Nanobody variants against a Photobacterium GIY-YIG domain protein

A cysteine sits on a strand of the binding site, between a glutamate and an isoleucine, with helices and loops nearby. The target is a GIY-YIG domain-containing protein from Photobacterium, and the binder is a nanobody. Every structure and binding outcome here comes from prediction, with nothing measured.

Target: MSEQQSDLESSESSLNTEKLWYVYLIRTRSNSLYCGVTVDVERRFKQHQTGKQGAKSLKGKGPLTLAWSECIGNKRQAMQIEYRIKRLVKAKKEALIQGKWQVTSLLDSI

Starting nanobody: QVQLVESGGGSVQPGESLRLSCQASGRPVRNYIVAWYRQAPGKQRELVARIDLLGAAEYGDSAWGRFTISRDNTRNTVYLQMTSLNVEDTAVYYCNGLRQRYTPTGEVEDYWGRGTQVTVSS

Predicted structure:
């Protein structure tokens, strides 16, 4: 289930050439994993923790922990990685968090 | 451990072209966001070009329309093709490789080359 555009922070999008985007995984109290993208992982995580500006699917599911994040590049590429990660079974996401494989392996196209 | 070695700098006349190379060793360059920065005497270091993990390029204002960044994973090298050079392009050009991730062990990899001088003068 994909999230709404609420994960997309509006900022200097017209002057976004120097901003770098991150993909991240958040762990809920029930041990499920949520994937999103942002330019500022700390700020976005705090928004999810407070519930008001965070994703609806995370409301009431605290305590939350930031399990993993990585800097990808521009917004489009971060969203492509997010899409690929969301489609993975939980065990593969857990392996990513544990460092058993690298997010760059999702970029294996020659 | 990654080493980045720049080459291709030199002295040229206005209007000429140069191609800079940033060769990585130790790890695949495709694992890194790679950028070219430059610093002219008396000025702050500025972003020239950046190529991200999926190969998308972004350019600073000074480079737009004249410079092209590219990556050759077979040679583990990132290039900066510079055309229509002018005296304001005179600077030391640096290659930067960045991988920034958070895990329970927490890792930031931020590597810089020594730089290569580009001088544009008549």
């Amino acid at each position: 289930m994909s999230e709404q555009q609420s994960d997309l922070e509006s900022s200097e999008s017209s002057l976004n050439t120097e901003k770098l985007w991150y993909v991240y995984l958040i762990r809920t109290r029930s041990n499920s994993l949520y994937c999103g993208v942002t330019v500022d992982v700390e700020r976005r995580f705090k928004q999810h923790q407070t519930g008001k500006q965070g994703a609806k699917s995370l409301k009431g599911k605290g305590p939350l922990t930031l399990a993993w994040s990585e800097c990808i590049g521009n917004k489009r590429q971060a969203m492509q990685i997010e899409y690929r990660i969301k489609r993975l079974v939980k065990a593969k996401k857990e392996a990513l968090i544990q460092g058993k494989w690298q997010v760059t392996s999702l970029l294996d196209s020659i | 451990q990654v080493q980045l070695v720049e080459s291709g700098g030199g002295s040229v006349q206005p209007g000429e072209s140069l191609r800079l190379s940033c060769q990585a060793s130790g790890r695949p360059v495709r694992n890194y966001i790679v950028a070219w920065y430059r610093q002219a005497p008396g000025k702050q270091r500025e972003l020239v070009a950046r190529i991200d993990l999926l190969g998308a390029a972004e350019y600073g204002d000074s480079a737009w329309g004249r410079f092209t960044i590219s990556r050759d994973n077979t040679r583990n090298t990132v290039y900066l093709q510079m055309t229509s050079l002018n005296v304001e392009d005179t600077a030391v050009y640096y290659c930067n490789g960045l991988r920034q991730r958070y895990t329970p062990t927490g890792e930031v990899e931020d590597y810089w080359g020594r730089g290569t001088q580009v001088t544009v003068s008549s």

Numbering is sequential along each chain and follows no antibody scheme. In the starting model, the binder's CDR3 runs along the target strand bearing C71, CDR2 meets target I72 and the helix around Q77, and CDR1 reaches target T104 and D108. All replacements are in the binder, each made on the best design so far and compared with it.

Mutant 1. The model estimates that N to Q at position 31, in CDR1, leaves binding about the same. N31 hydrogen bonds to target T104, while the longer Q31 only grazes target Q102 and T104. That bond seems dispensable in this case, and N31 stays.

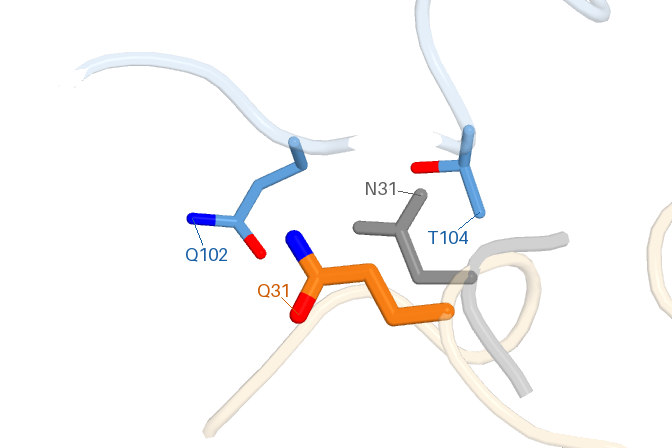
N to Q at position 31 near target Q102 and T104, with the old side chain gray, the new one orange and target residues blue. The close-ups each come from a single predicted structure, whose polar contacts are dashed; the discussion ignores those that don't recur across predictions.

Mutant 2. The R to Y replacement at position 50, in CDR2, is predicted to reduce affinity. R50 rests against target L20, and the mutant cannot be placed reliably. A rigid ring may suit this loop less than a flexible, charged chain, but no new contacts are available to check. R50 stays.

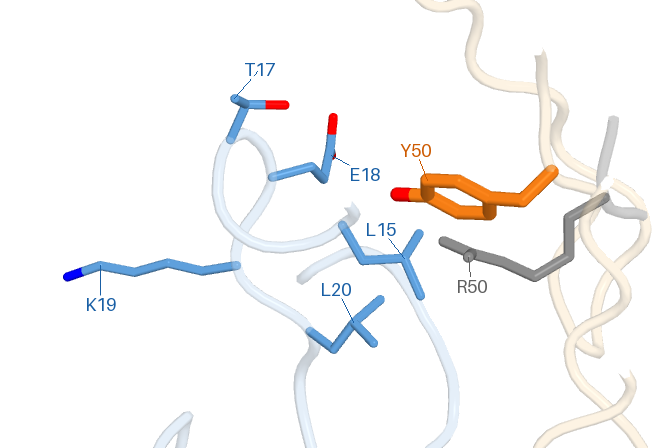
R to Y at position 50 beside target E18, K19 and L20.

Mutant 3. I to Y at position 33, L to M at 54 and P to I at 104 are evaluated together, and the computed call is unfavorable. Beforehand, binder I33 (CDR1) lies against target C71 and I72, L54 (CDR2) against target Q77, Q80 and L107, and P104 (CDR3) just brushes target A67 and I97. The mutant has no dependable pose, and the loss cannot be assigned to one replacement. None is kept.

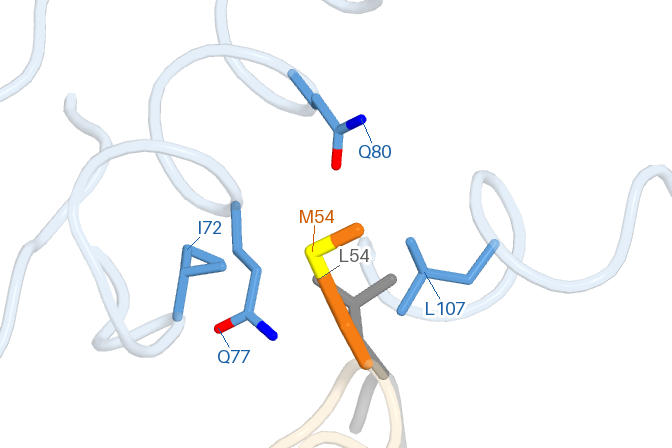
L to M at position 54 among target I72, Q77, Q80 and L107.

Mutant 4. The model estimates that T to S at position 103, in CDR3, boosts binding. Both side chains only skim target A67, W68 and I97, but neighboring binder P104 now settles against target I97. Removing the methyl group may let the loop sit closer. This becomes the best design so far.

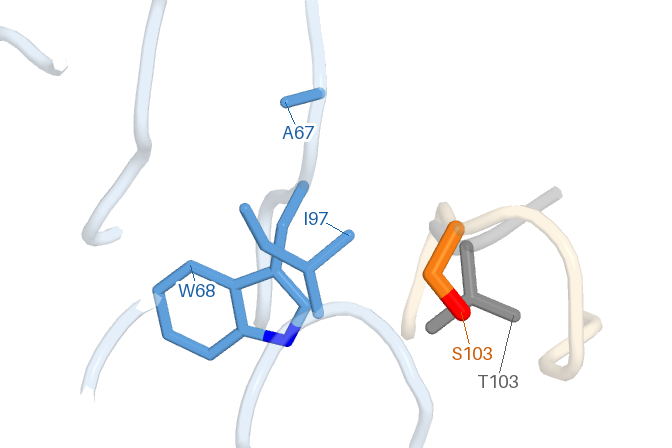
T to S at position 103 near target A67, W68 and I97.

Mutant 5. The N to S replacement at position 31 is expected to reduce affinity. The hydrogen bond to target T104 goes, and serine makes no lasting contact. Since glutamine is tolerated without that bond, reaching the surface may matter more than the bond itself. N31 stays.

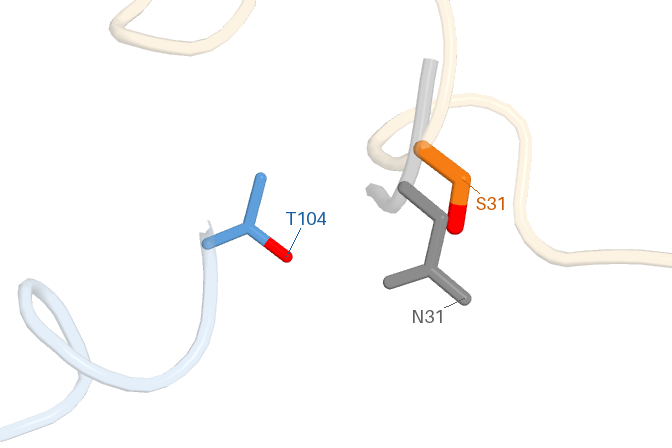
N to S at position 31 near target T104.

Mutant 6. For L to W at position 53, R to N at 101 and Y to D at 102, the computed call is strongly unfavorable. Binder L53 (CDR2) had touched target I72 and T104. In CDR3, R101 lay against target E70 and the Y102 backbone paired with target S69. No trustworthy pose emerges. Crowding at 53 or added negative charge near target E70 could contribute, but the effects are not separated. All are dropped.

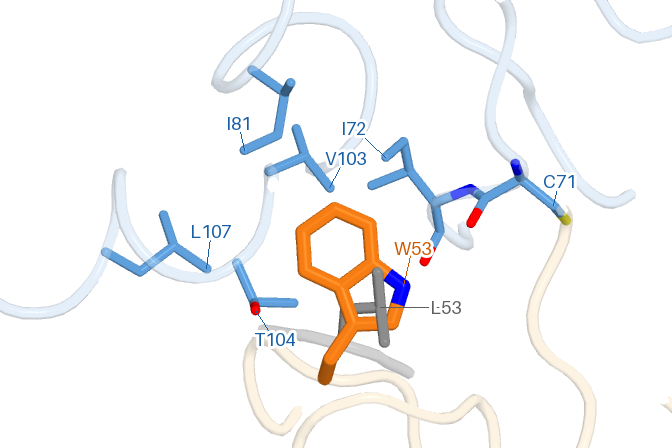
L to W at position 53, laid onto the earlier design's pose, near target I72, I81, T104 and L107.

Mutant 7. The model estimates that L to I at position 54 diminishes binding. Isoleucine keeps target Q77 and L107 but loses Q80 and I81, and binder D52 loses its hydrogen bond to the target N74 backbone. Branching next to the backbone probably shortens the reach toward the helix. L54 stays.

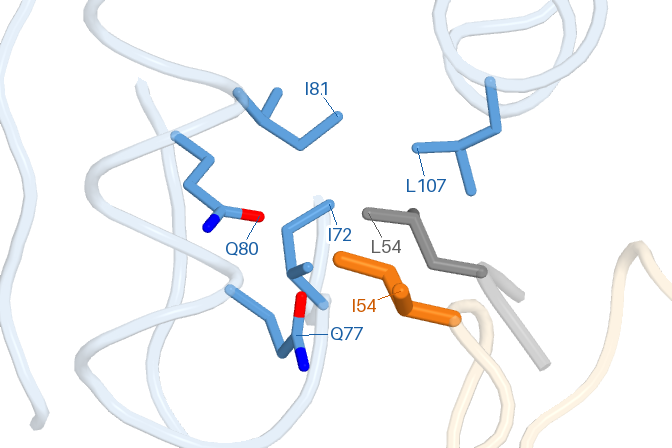
L to I at position 54 among target Q77, Q80, I81 and L107.

Mutant 8. The V to I replacement at position 108, in CDR3, is predicted to be roughly neutral. Neither residue stays in contact with the target, so the extra carbon has little to act on. V108 remains in the binder.

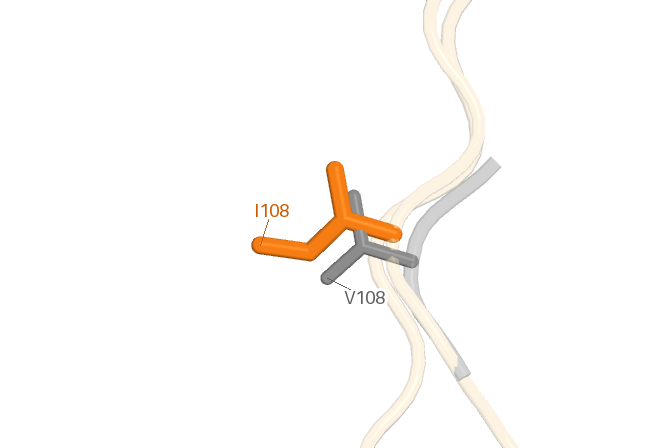
V to I at position 108, with no target residue close enough to draw.

Mutant 9. G to S at position 106, in CDR3, receives a favorable computed call. Neither residue holds a target contact. However, binder S103 gains a hydrogen bond to the target I97 backbone, while binder P104 loses its packing there. Serine is less flexible than glycine and may act by reshaping the loop. This is now the best design so far.

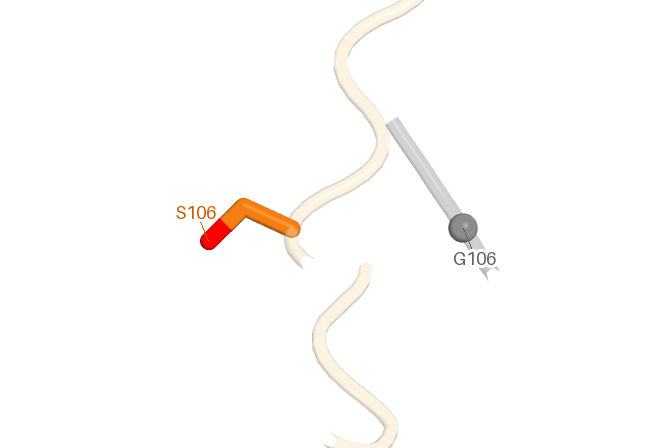
G to S at position 106, with the old binder laid onto the new pose and no target residue close enough to draw.

Mutant 10. The model estimates that S to D at position 103 sharply diminishes binding. The hydrogen bond to the target I97 backbone disappears, and aspartate only brushes target A67 and I97. Binder Y102 leaves target A67, though binder R101 gains target W68. A carboxylate cannot donate a hydrogen bond and probably fits poorly beside these nonpolar residues. S103 stays.

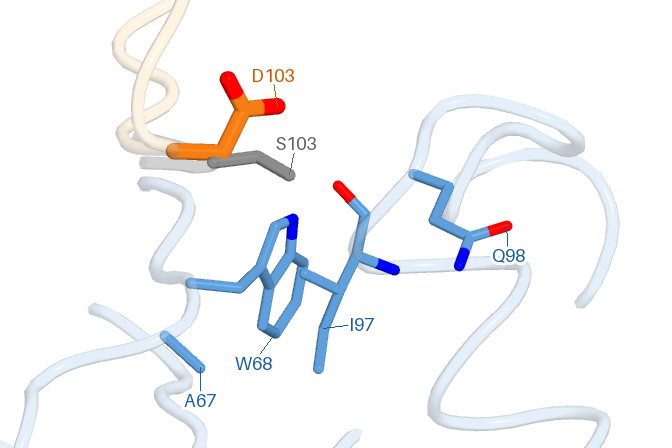
S to D at position 103 near target A67, W68, I97 and Q98.

Mutant 11. The L to R replacement at position 53 is predicted to reduce affinity greatly. Arginine forms a salt bridge with target E70 and keeps T104, but gives up leucine's packing and backbone pairing with target I72. Binder I33 gains target L20, while binder E58 loses its bond to target N74 and binder Y102 leaves target A67. The salt bridge apparently cannot replace the fit against I72, and L53 stays.

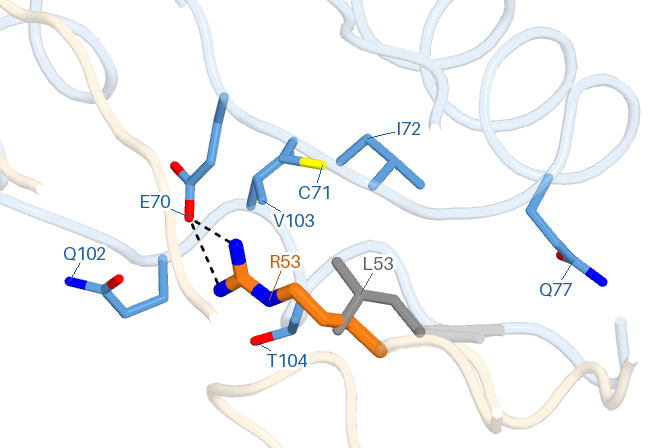
L to R at position 53 near target E70, I72 and T104.

Mutant 12. For D to N at position 52, in CDR2, the computed call is unfavorable. Both residues lie against target G73, but asparagine trades the hydrogen bond with the target N74 backbone for one with target Q77. This seems a poorer arrangement, though the contacts do not show why. D52 stays.

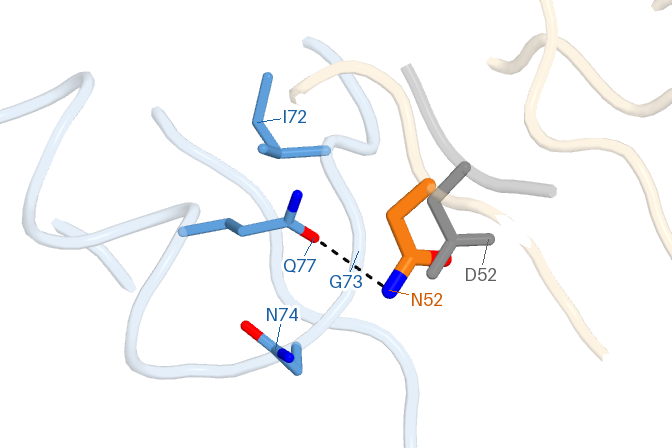
D to N at position 52 near target G73, N74 and Q77.

Mutant 13. The model estimates that L to T at position 53 greatly diminishes binding. Threonine hydrogen bonds to the target I72 backbone and touches target T104, and binder I33 again gains target L20. As with arginine, leucine's packing and backbone pairing with I72 are lost, suggesting that this spot needs a nonpolar side chain. L53 stays.

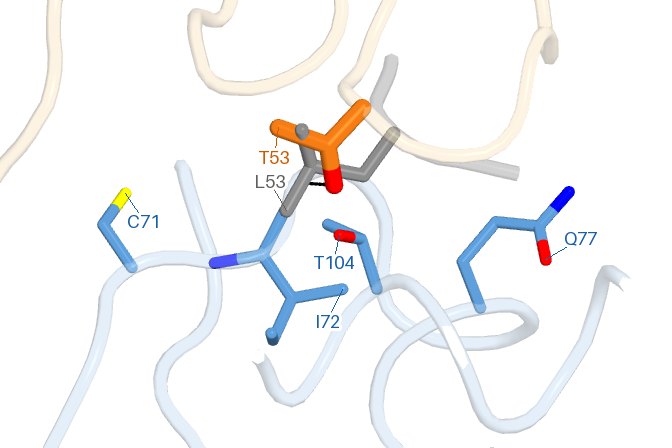
L to T at position 53 near target C71, I72 and T104.

Mutant 14. The L to I replacement at position 54, now alongside binder S106, is again predicted to reduce affinity. Contact with target Q80 and I81 goes, as do the residue's backbone bond to target Q77 and binder D52's bond to target N74. The repeat supports a shape mismatch, and L54 stays.

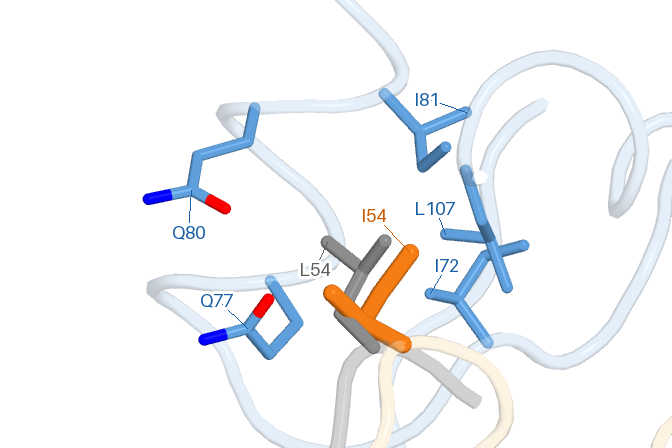
L to I at position 54 near target I72, Q77, I81 and L107.

Mutant 15. D to G at position 52, L to F at 54 and Q to V at 100 are evaluated together, and the computed call is strongly favorable. Binder F54 keeps target I81, L107 and the backbone bond to Q77, leaves Q80, and adds target I72, V103 and T104. Binder G52 gives up the bond to target N74, as does binder E58. In CDR3, V100 loses glutamine's hydrogen bond to target Y22 and its packing against C71, but still touches Y22 and pairs with the C71 backbone. Binder L53 gains target E70, and the binder A56 backbone bonds to target Q77. The ring plausibly fills a hydrophobic hollow, with glycine making room, but no replacement is tested alone. All enter the best design so far.

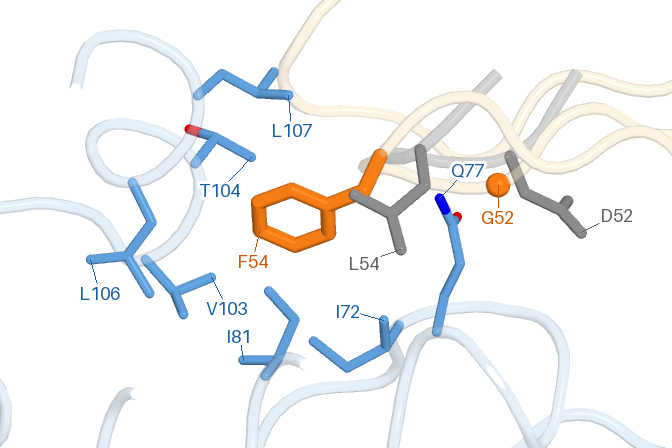
L to F at position 54 and D to G at 52 near target I72, Q77, I81, V103 and L107.

Mutant 16. The model estimates that V to W at position 100 sharply diminishes binding. Contact with target Y22 and backbone pairing with target C71 persist, but binder R30 and N31 lose their hydrogen bonds to target T104. The bulky ring may nudge CDR1 out of place. V100 stays.

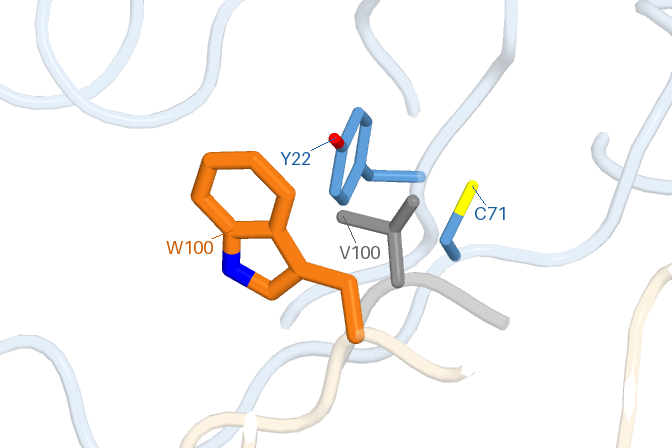
V to W at position 100 beside target Y22 and C71.

Mutant 17. Combining R to Q at position 30, I to N at 33 and V to P at 100 is predicted to reduce affinity greatly. The pose shifts. Binder Q30 loses arginine's salt bridge to target D108 and bond to T104, and N33 keeps target C71 but not I72. Binder P100 leaves target Y22 and C71 and merely grazes S69. Binder N31, R50 and F54 also lose hydrogen bonds, while E58 gains target L20. Proline lacks the backbone NH used in strand pairing, but its share of the loss is unknown. None is kept.

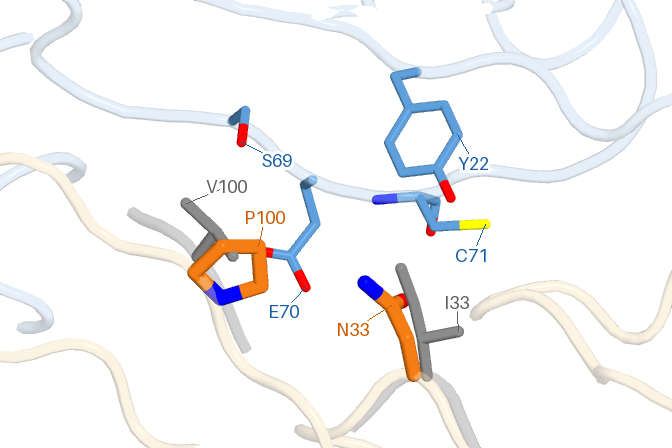
I to N at position 33 and V to P at 100 near target Y22, S69 and C71, with the old binder laid onto the new pose.

Mutant 18. For G to S at position 52, G to L at 55 and Y to R at 102, the computed call is unfavorable. Binder S52 gains a hydrogen bond to target Q77, which L55, like glycine, hardly reaches. Binder R102 keeps target L66 and the S69 backbone pairing but loses A67. Binder L53 leaves target E70, F54 leaves target V103, and A56 loses its bond to Q77. Added side chains may unsettle CDR2, though the replacements are not separated. All are dropped.

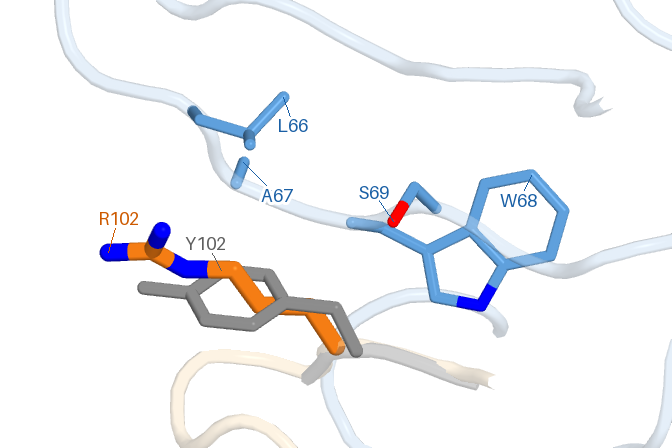
Y to R at position 102 near target L66, A67, W68 and S69.

The best design overall is mutant 15, predicted to bind far better than the start, with a confidently modelled interface. It carries D to G at position 52, L to F at 54, Q to V at 100, T to S at 103 and G to S at 106.

Final nanobody: QVQLVESGGGSVQPGESLRLSCQASGRPVRNYIVAWYRQAPGKQRELVARIGLFGAAEYGDSAWGRFTISRDNTRNTVYLQMTSLNVEDTAVYYCNGLRVRYSPTSEVEDYWGRGTQVTVSS

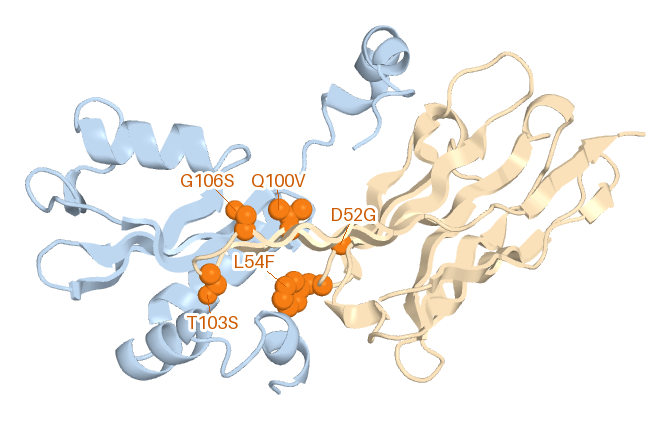
The final complex, with the target pale blue, the binder pale orange and side chains that differ from the start as orange spheres.

The predictions favor a binder that pairs its backbone with the target strand, through positions 102, 100 and 53 against target S69, C71 and I72, and covers the adjoining hydrophobic surface. Leucine suits position 53. Phenylalanine at 54 reaches target I72, I81, V103 and L107, and is favored as a set with glycine at 52 and valine at 100. In CDR3, the models prefer a small hydrogen bond donor at 103, facing the target I97 backbone, and serine at 106. At the rim, they retain binder R30 opposite target D108, an amide at 31 near target T104, and R50 beside target L20.

They disfavor arginine or threonine at 53, isoleucine at 54, tryptophan at 100, aspartate at 103, serine at 31, tyrosine at 50 and asparagine at 52. In these models, a new salt bridge or hydrogen bond does not make up for lost packing against target I72.